Q: The target is a BrnT family toxin from a Terriglobia bacterium, and the binder is a nanobody, each numbered sequentially along its chain.

Target: MNFDWDDANRKHVARHAIGQEEAEDALLIEPSEFELQDHDREDRGLCFGRSRRGRLLTVFYTVRRGKTRVVTAYDMTKEQQLLYFEGQ

Starting nanobody: QVQLQESGGGLVQAGGSLRLSCAASGRLFSVFSMGWFRQAPGKEREFVAAVSAIDGTTYNADSVKGRFTISRDNAKNTVSLQMNSLKPEDTAVYYCAAGFLVYKDEEEYDYWGQGTQVTVSS

How does this design sit?

A: No binder here has been made or assayed, so all structures and outcomes are computed. In CDR1, V31 packs on target L46, F48 and Q80, and R27 pairs with target E86. In CDR2, I54 rests on target H16 and Y74. In CDR3, F100 covers a patch including target L36 and F60, L101 touches target T72, and E108 and D110 form salt bridges with target R44.

Q: What happens with I54->V and L101->D, at the residues lying against target H16, Y74 and T72?

A: Predicted affinity is higher, and this mutant becomes the parent sequence, the base for further substitutions. V54 keeps the same partners, while D101 forms a salt bridge with target R15 and a hydrogen bond to T72. Binder V31 gains a backbone hydrogen bond to target Y74, though E107 and E108 lose their polar contacts. Aspartate plausibly suits its polar surroundings, but the two substitutions share the result.

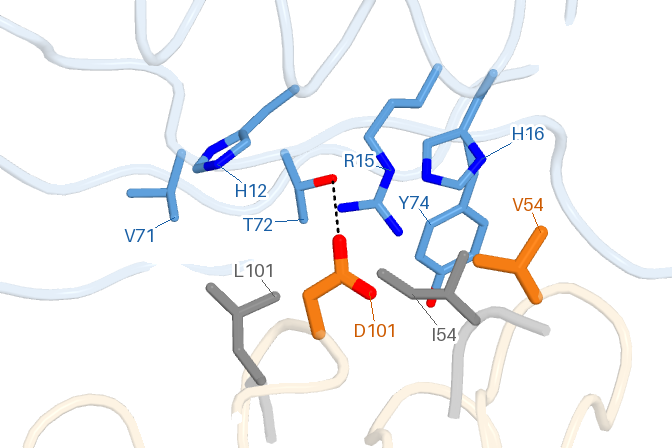
L101->D and I54->V near target R15, H16, T72 and Y74, with old side chains gray, new ones orange and target residues blue. These views use one predicted model apiece and draw its polar contacts as dashes; some don't hold up in repeat predictions, and the text doesn't count them.

Q: F32 in CDR1 packs on target L36 and F60. What about F32->L?

A: It is predicted to be damaging, and the parent stays. No reliable pose emerges, so one can only infer that leucine fills this hydrophobic patch less well than a flat ring.

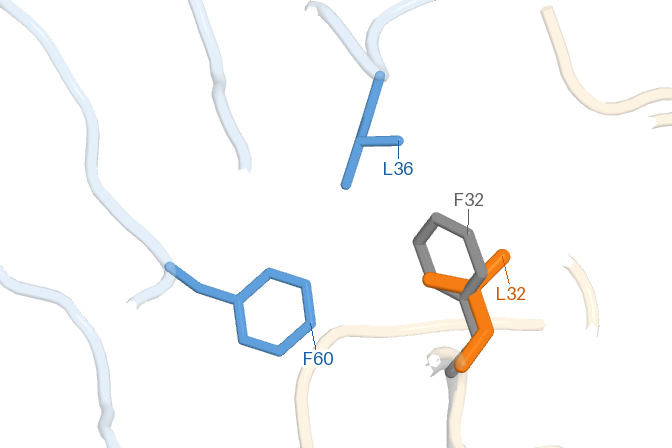
F32->L beside target L36 and F60.

Q: F100 touches target L36, R44, F60 and V71, and D110 pairs with R44. How do F100->L and D110->A fare together?

A: Predicted affinity is lower, and the complex is too uncertain to read. The mutant gives up both a ring and a charge, and their effects cannot be separated.

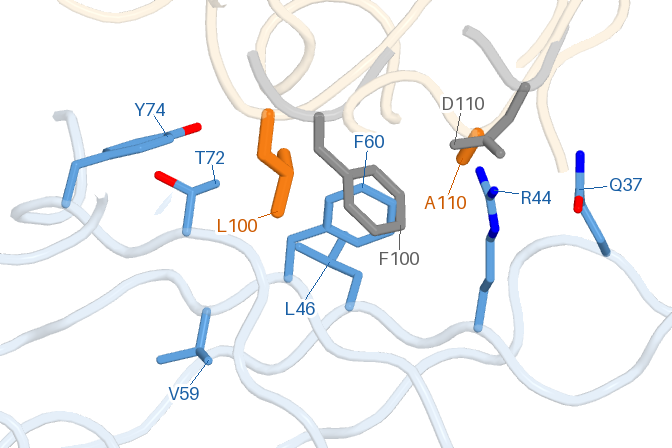
F100->L and D110->A near target R44, L46 and F60.

Q: And D110->S alone, at that salt bridge with target R44?

A: This is predicted to be tolerated, with no real change, so the parent is retained. Serine hydrogen-bonds to R44, suggesting that a negative charge is dispensable here.

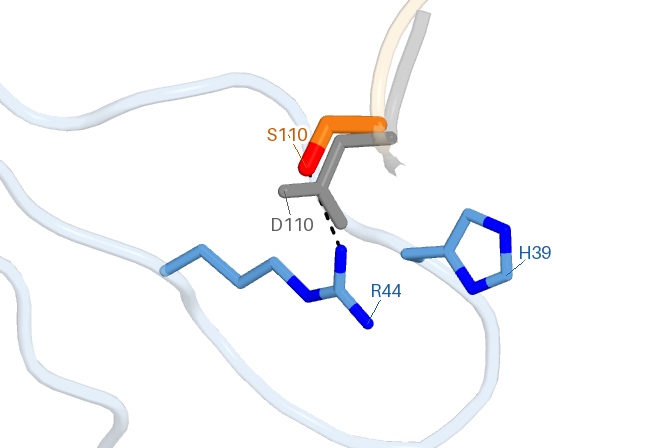
D110->S beside target H39 and R44.

Q: What of F32->M with Y109->N? F32 lies on target L36 and F60, while Y109 in CDR3 only grazes target H39.

A: The pair is predicted to be severely damaging, and the binder has no dependable placement. Losing the F32 ring may matter again, but Y109 could also support the shape of its loop.

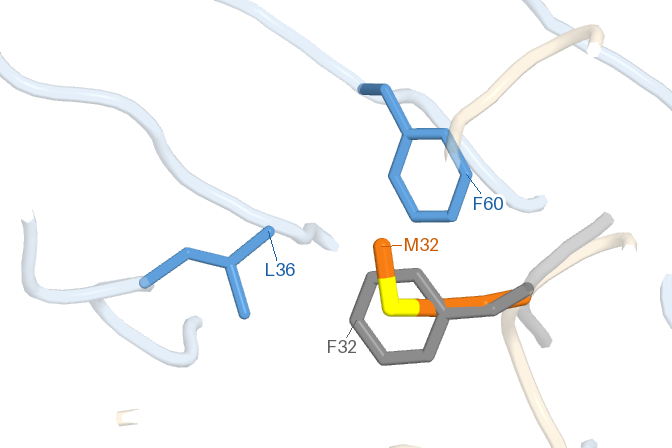
F32->M beside target L36 and F60.

Q: D101 bonds with target R15 and T72. What does D101->A do?

A: It lowers predicted affinity and leaves the pose uncertain. A methyl group can make neither bond, which suggests that the carboxylate contributes to the interface.

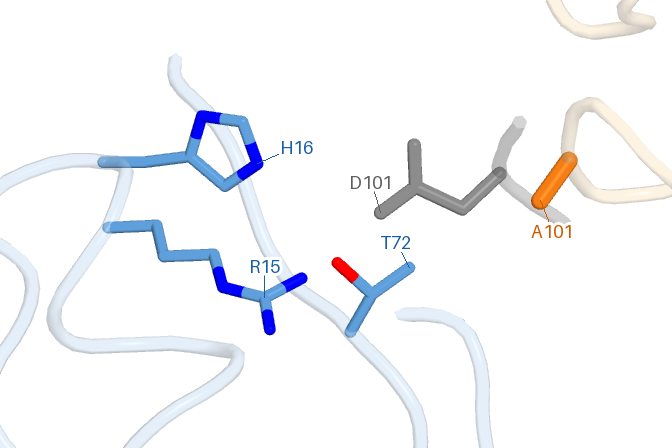
D101->A near target R15, H16 and T72.

Q: V31 sits among target L46, F48, F60 and Q80, its backbone bonded to Y74. How does V31->L compare?

A: Predicted affinity is much lower, with no trustworthy pose. Leucine is also hydrophobic but reaches farther, so the likely problem is lack of room.

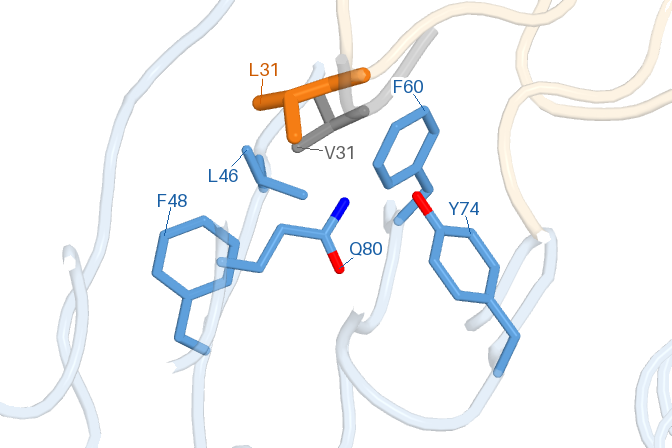
V31->L among target L46, F48, F60, Y74 and Q80.

Q: L28 in CDR1 packs on target F34, L46 and F48, and D110 pairs with target R44. What follows from L28->D with D110->T?

A: Together they are predicted to be highly damaging, and the binding mode is unresolved. Since position 110 accepts serine, the charge placed against a hydrophobic patch at 28 is the stronger suspect, though neither substitution is isolated.

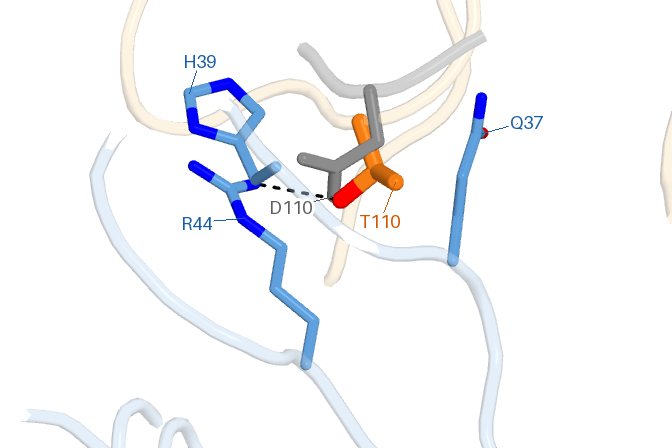
D110->T near target Q37, H39 and R44.

Q: S30 in CDR1 makes only faint contact with target E79 and Q80. What about S30->V?

A: It is predicted to be advantageous and enters the parent sequence. V30 packs on E79, and its backbone hydrogen-bonds to Q80. The nanobody's framework residue N74 also gains a hydrogen bond to target E79. Valine probably seats the loop more closely against this helix.

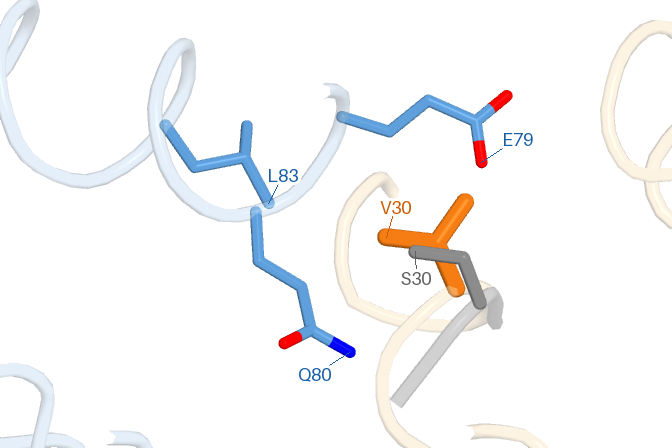
S30->V beside target E79, Q80 and L83.

Q: How about V31->A with D110->Y? V31 packs on target L46, F48, F60 and Q80, and D110 bonds with target H39 and R44.

A: Predicted affinity rises, and both are carried forward. A31 keeps L46, F48 and the backbone bond to target Y74, while Y110 packs on R44 without the old polar bonds. Alanine may ease a tight fit, and aromatic rings can lie well against arginine, but either substitution could supply the gain.

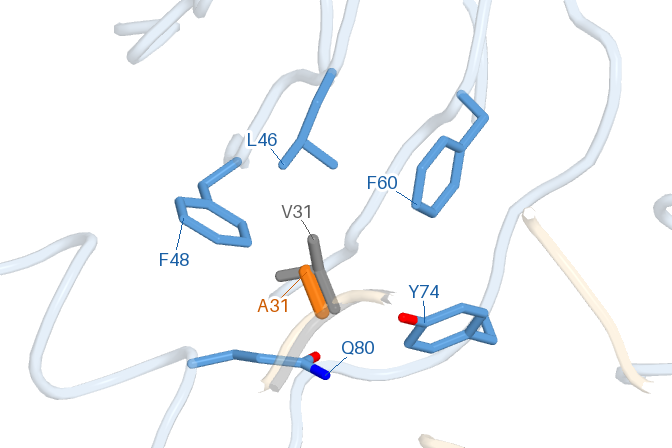
V31->A among target L46, F48, F60, Y74 and Q80.

Q: What does F32->Y do to the ring resting on target L36 and F60?

A: The prediction is that it is damaging. Y32 keeps F60 but loses L36, and binder Y111 loses a hydrogen bond to the backbone of target Q37. The added hydroxyl probably fits poorly in this nonpolar spot.

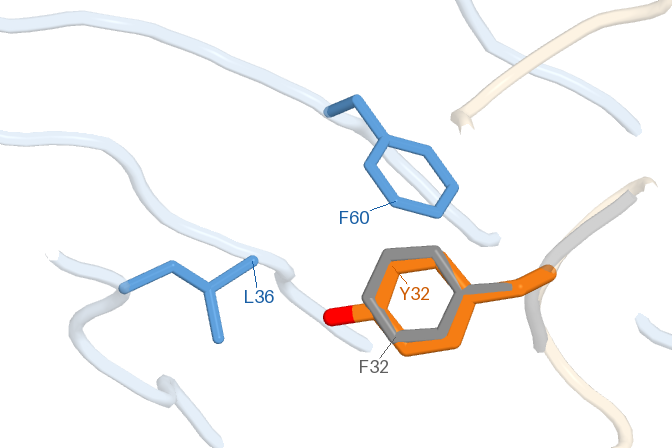
F32->Y beside target L36 and F60.

Q: A31 touches target L46 and F48 and bonds to Y74 through its backbone. What about A31->R?

A: Predicted affinity falls sharply, and no convincing complex forms in the prediction. A long, charged side chain seems ill suited to a hydrophobic site that already appears too tight for leucine.

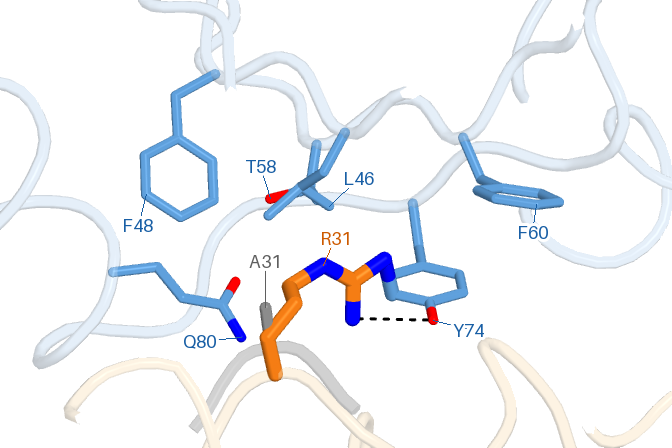
A31->R near target L46, F48, F60 and Y74.

Q: V54 now packs on target Y74 alone. How does V54->A fare?

A: This mutant is predicted to be advantageous and becomes the parent sequence. A54 still touches Y74, and binder D101 gains a hydrogen bond to target H12 and packing on T72, although Y111 loses its bond to target Q37. Less bulk may let the neighboring CDR3 settle closer.

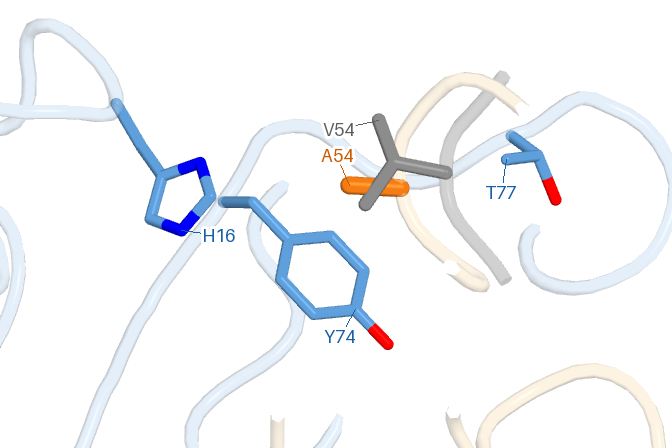
V54->A near target H16, Y74 and T77.

Q: R27 packs on target L83 and pairs with E86, while A54 touches target Y74. What happens with R27->Q and A54->T?

A: Predicted affinity is far lower. Both new residues keep their packing, but the E86 salt bridge disappears and binder D101 loses its hold on target T72. The lost charge, the added bulk at 54, or both could be responsible.

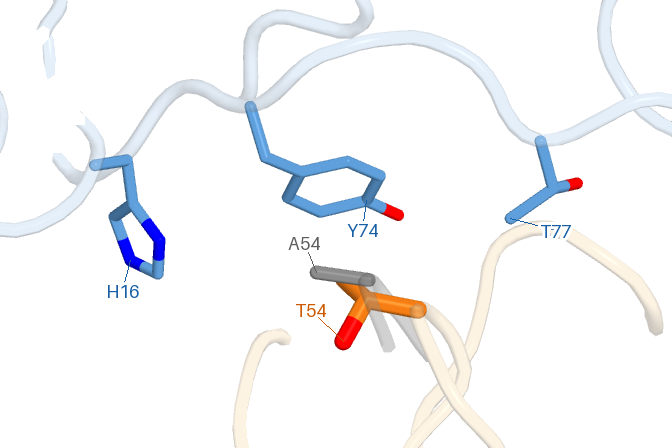
A54->T near target H16, Y74 and T77.

Q: What about F100->E, where the ring contacts target L36, R44, F60 and V71?

A: It is predicted to be tolerated, about level with the parent, and is not adopted. E100 packs on target F60, V71 and T72, and binder Y110 now reaches L36 and F60, while D101 loses a hydrogen bond to target H16. Y110 may be compensating for the missing ring.

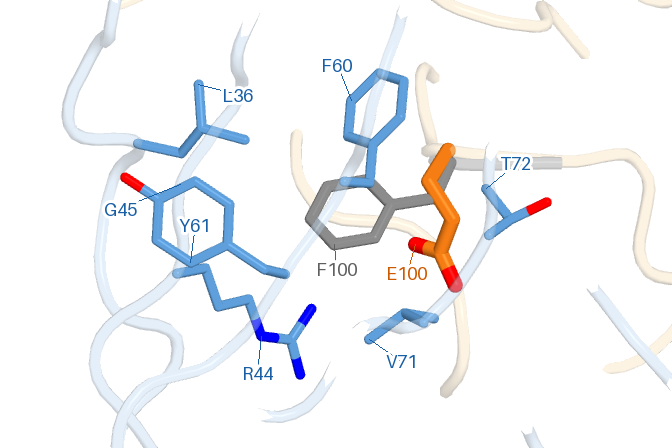
F100->E near target L36, R44, F60, V71 and T72.

Q: D101 hydrogen-bonds to target H12, H16 and T72. What is the effect of D101->F?

A: It is predicted to be strongly damaging. F101 only brushes those residues and makes none of the bonds. As with alanine, the site appears to need a polar partner.

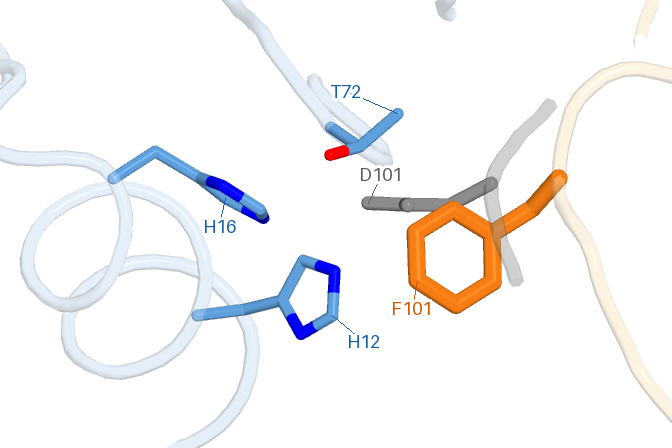
D101->F beside target H12, H16 and T72.

Q: And F100->P, at the ring lying on target L36, R44, F60 and V71?

A: Predicted affinity is much higher, and the substitution is kept. P100 packs on F60 and V71, binder Y110 reaches target L36, and Y111 regains its bond to the backbone of target Q37. Y110 also reaches L36 in the glutamate mutant, so that contact alone does not explain the gain. Proline may additionally hold CDR3 in a favorable shape.

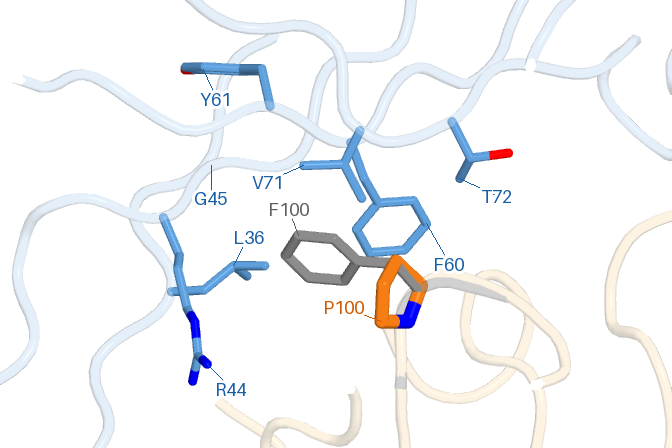
F100->P near target L36, R44, F60, V71 and T72.

Q: Which design is best overall?

A: The one carrying S30->V, V31->A, I54->A, F100->P, L101->D and D110->Y. Its predicted affinity is far higher than the starting design's, and its interface is modelled with confidence.

Final nanobody: QVQLQESGGGLVQAGGSLRLSCAASGRLFVAFSMGWFRQAPGKEREFVAAVSAADGTTYNADSVKGRFTISRDNAKNTVSLQMNSLKPEDTAVYYCAAGPDVYKDEEEYYYWGQGTQVTVSS

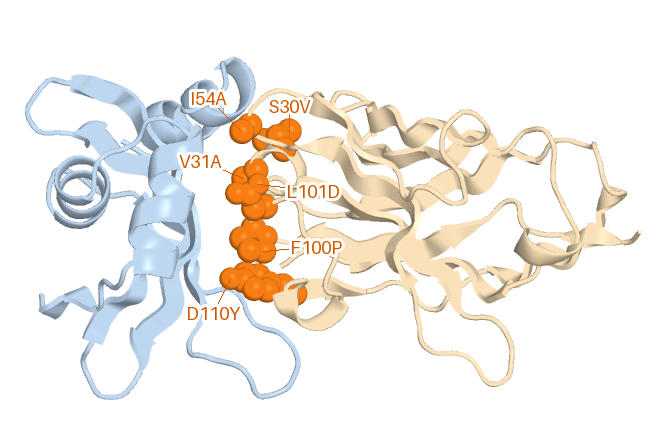
The final complex, with the target pale blue, the binder pale orange and side chains that differ from the start shown as orange spheres.

Q: What does this target want from a binder?

A: The predictions favor close hydrophobic packing on the target's strands, with polar contacts around the edge. In CDR1, that means L28 on target F34 and L46, V30 against the helix bearing target E79 and Q80, a small residue at 31 bonding through its backbone to target Y74, and phenylalanine at 32 on target L36 and F60. In CDR2, alanine is favored at 54.

In CDR3, they favor proline at 100 over target F60 and V71, and aspartate at 101 facing target H12, H16 and T72. Y110 packs on target L36 and R44, with Y111 alongside on Q37 and D38, and a salt bridge from 110 appears unnecessary.

They disfavor anything larger than valine at 31, leucine or tyrosine at 32, and nonpolar replacements for D101. A charge at 28 and the loss of R27 also look risky, though each is seen only alongside another substitution.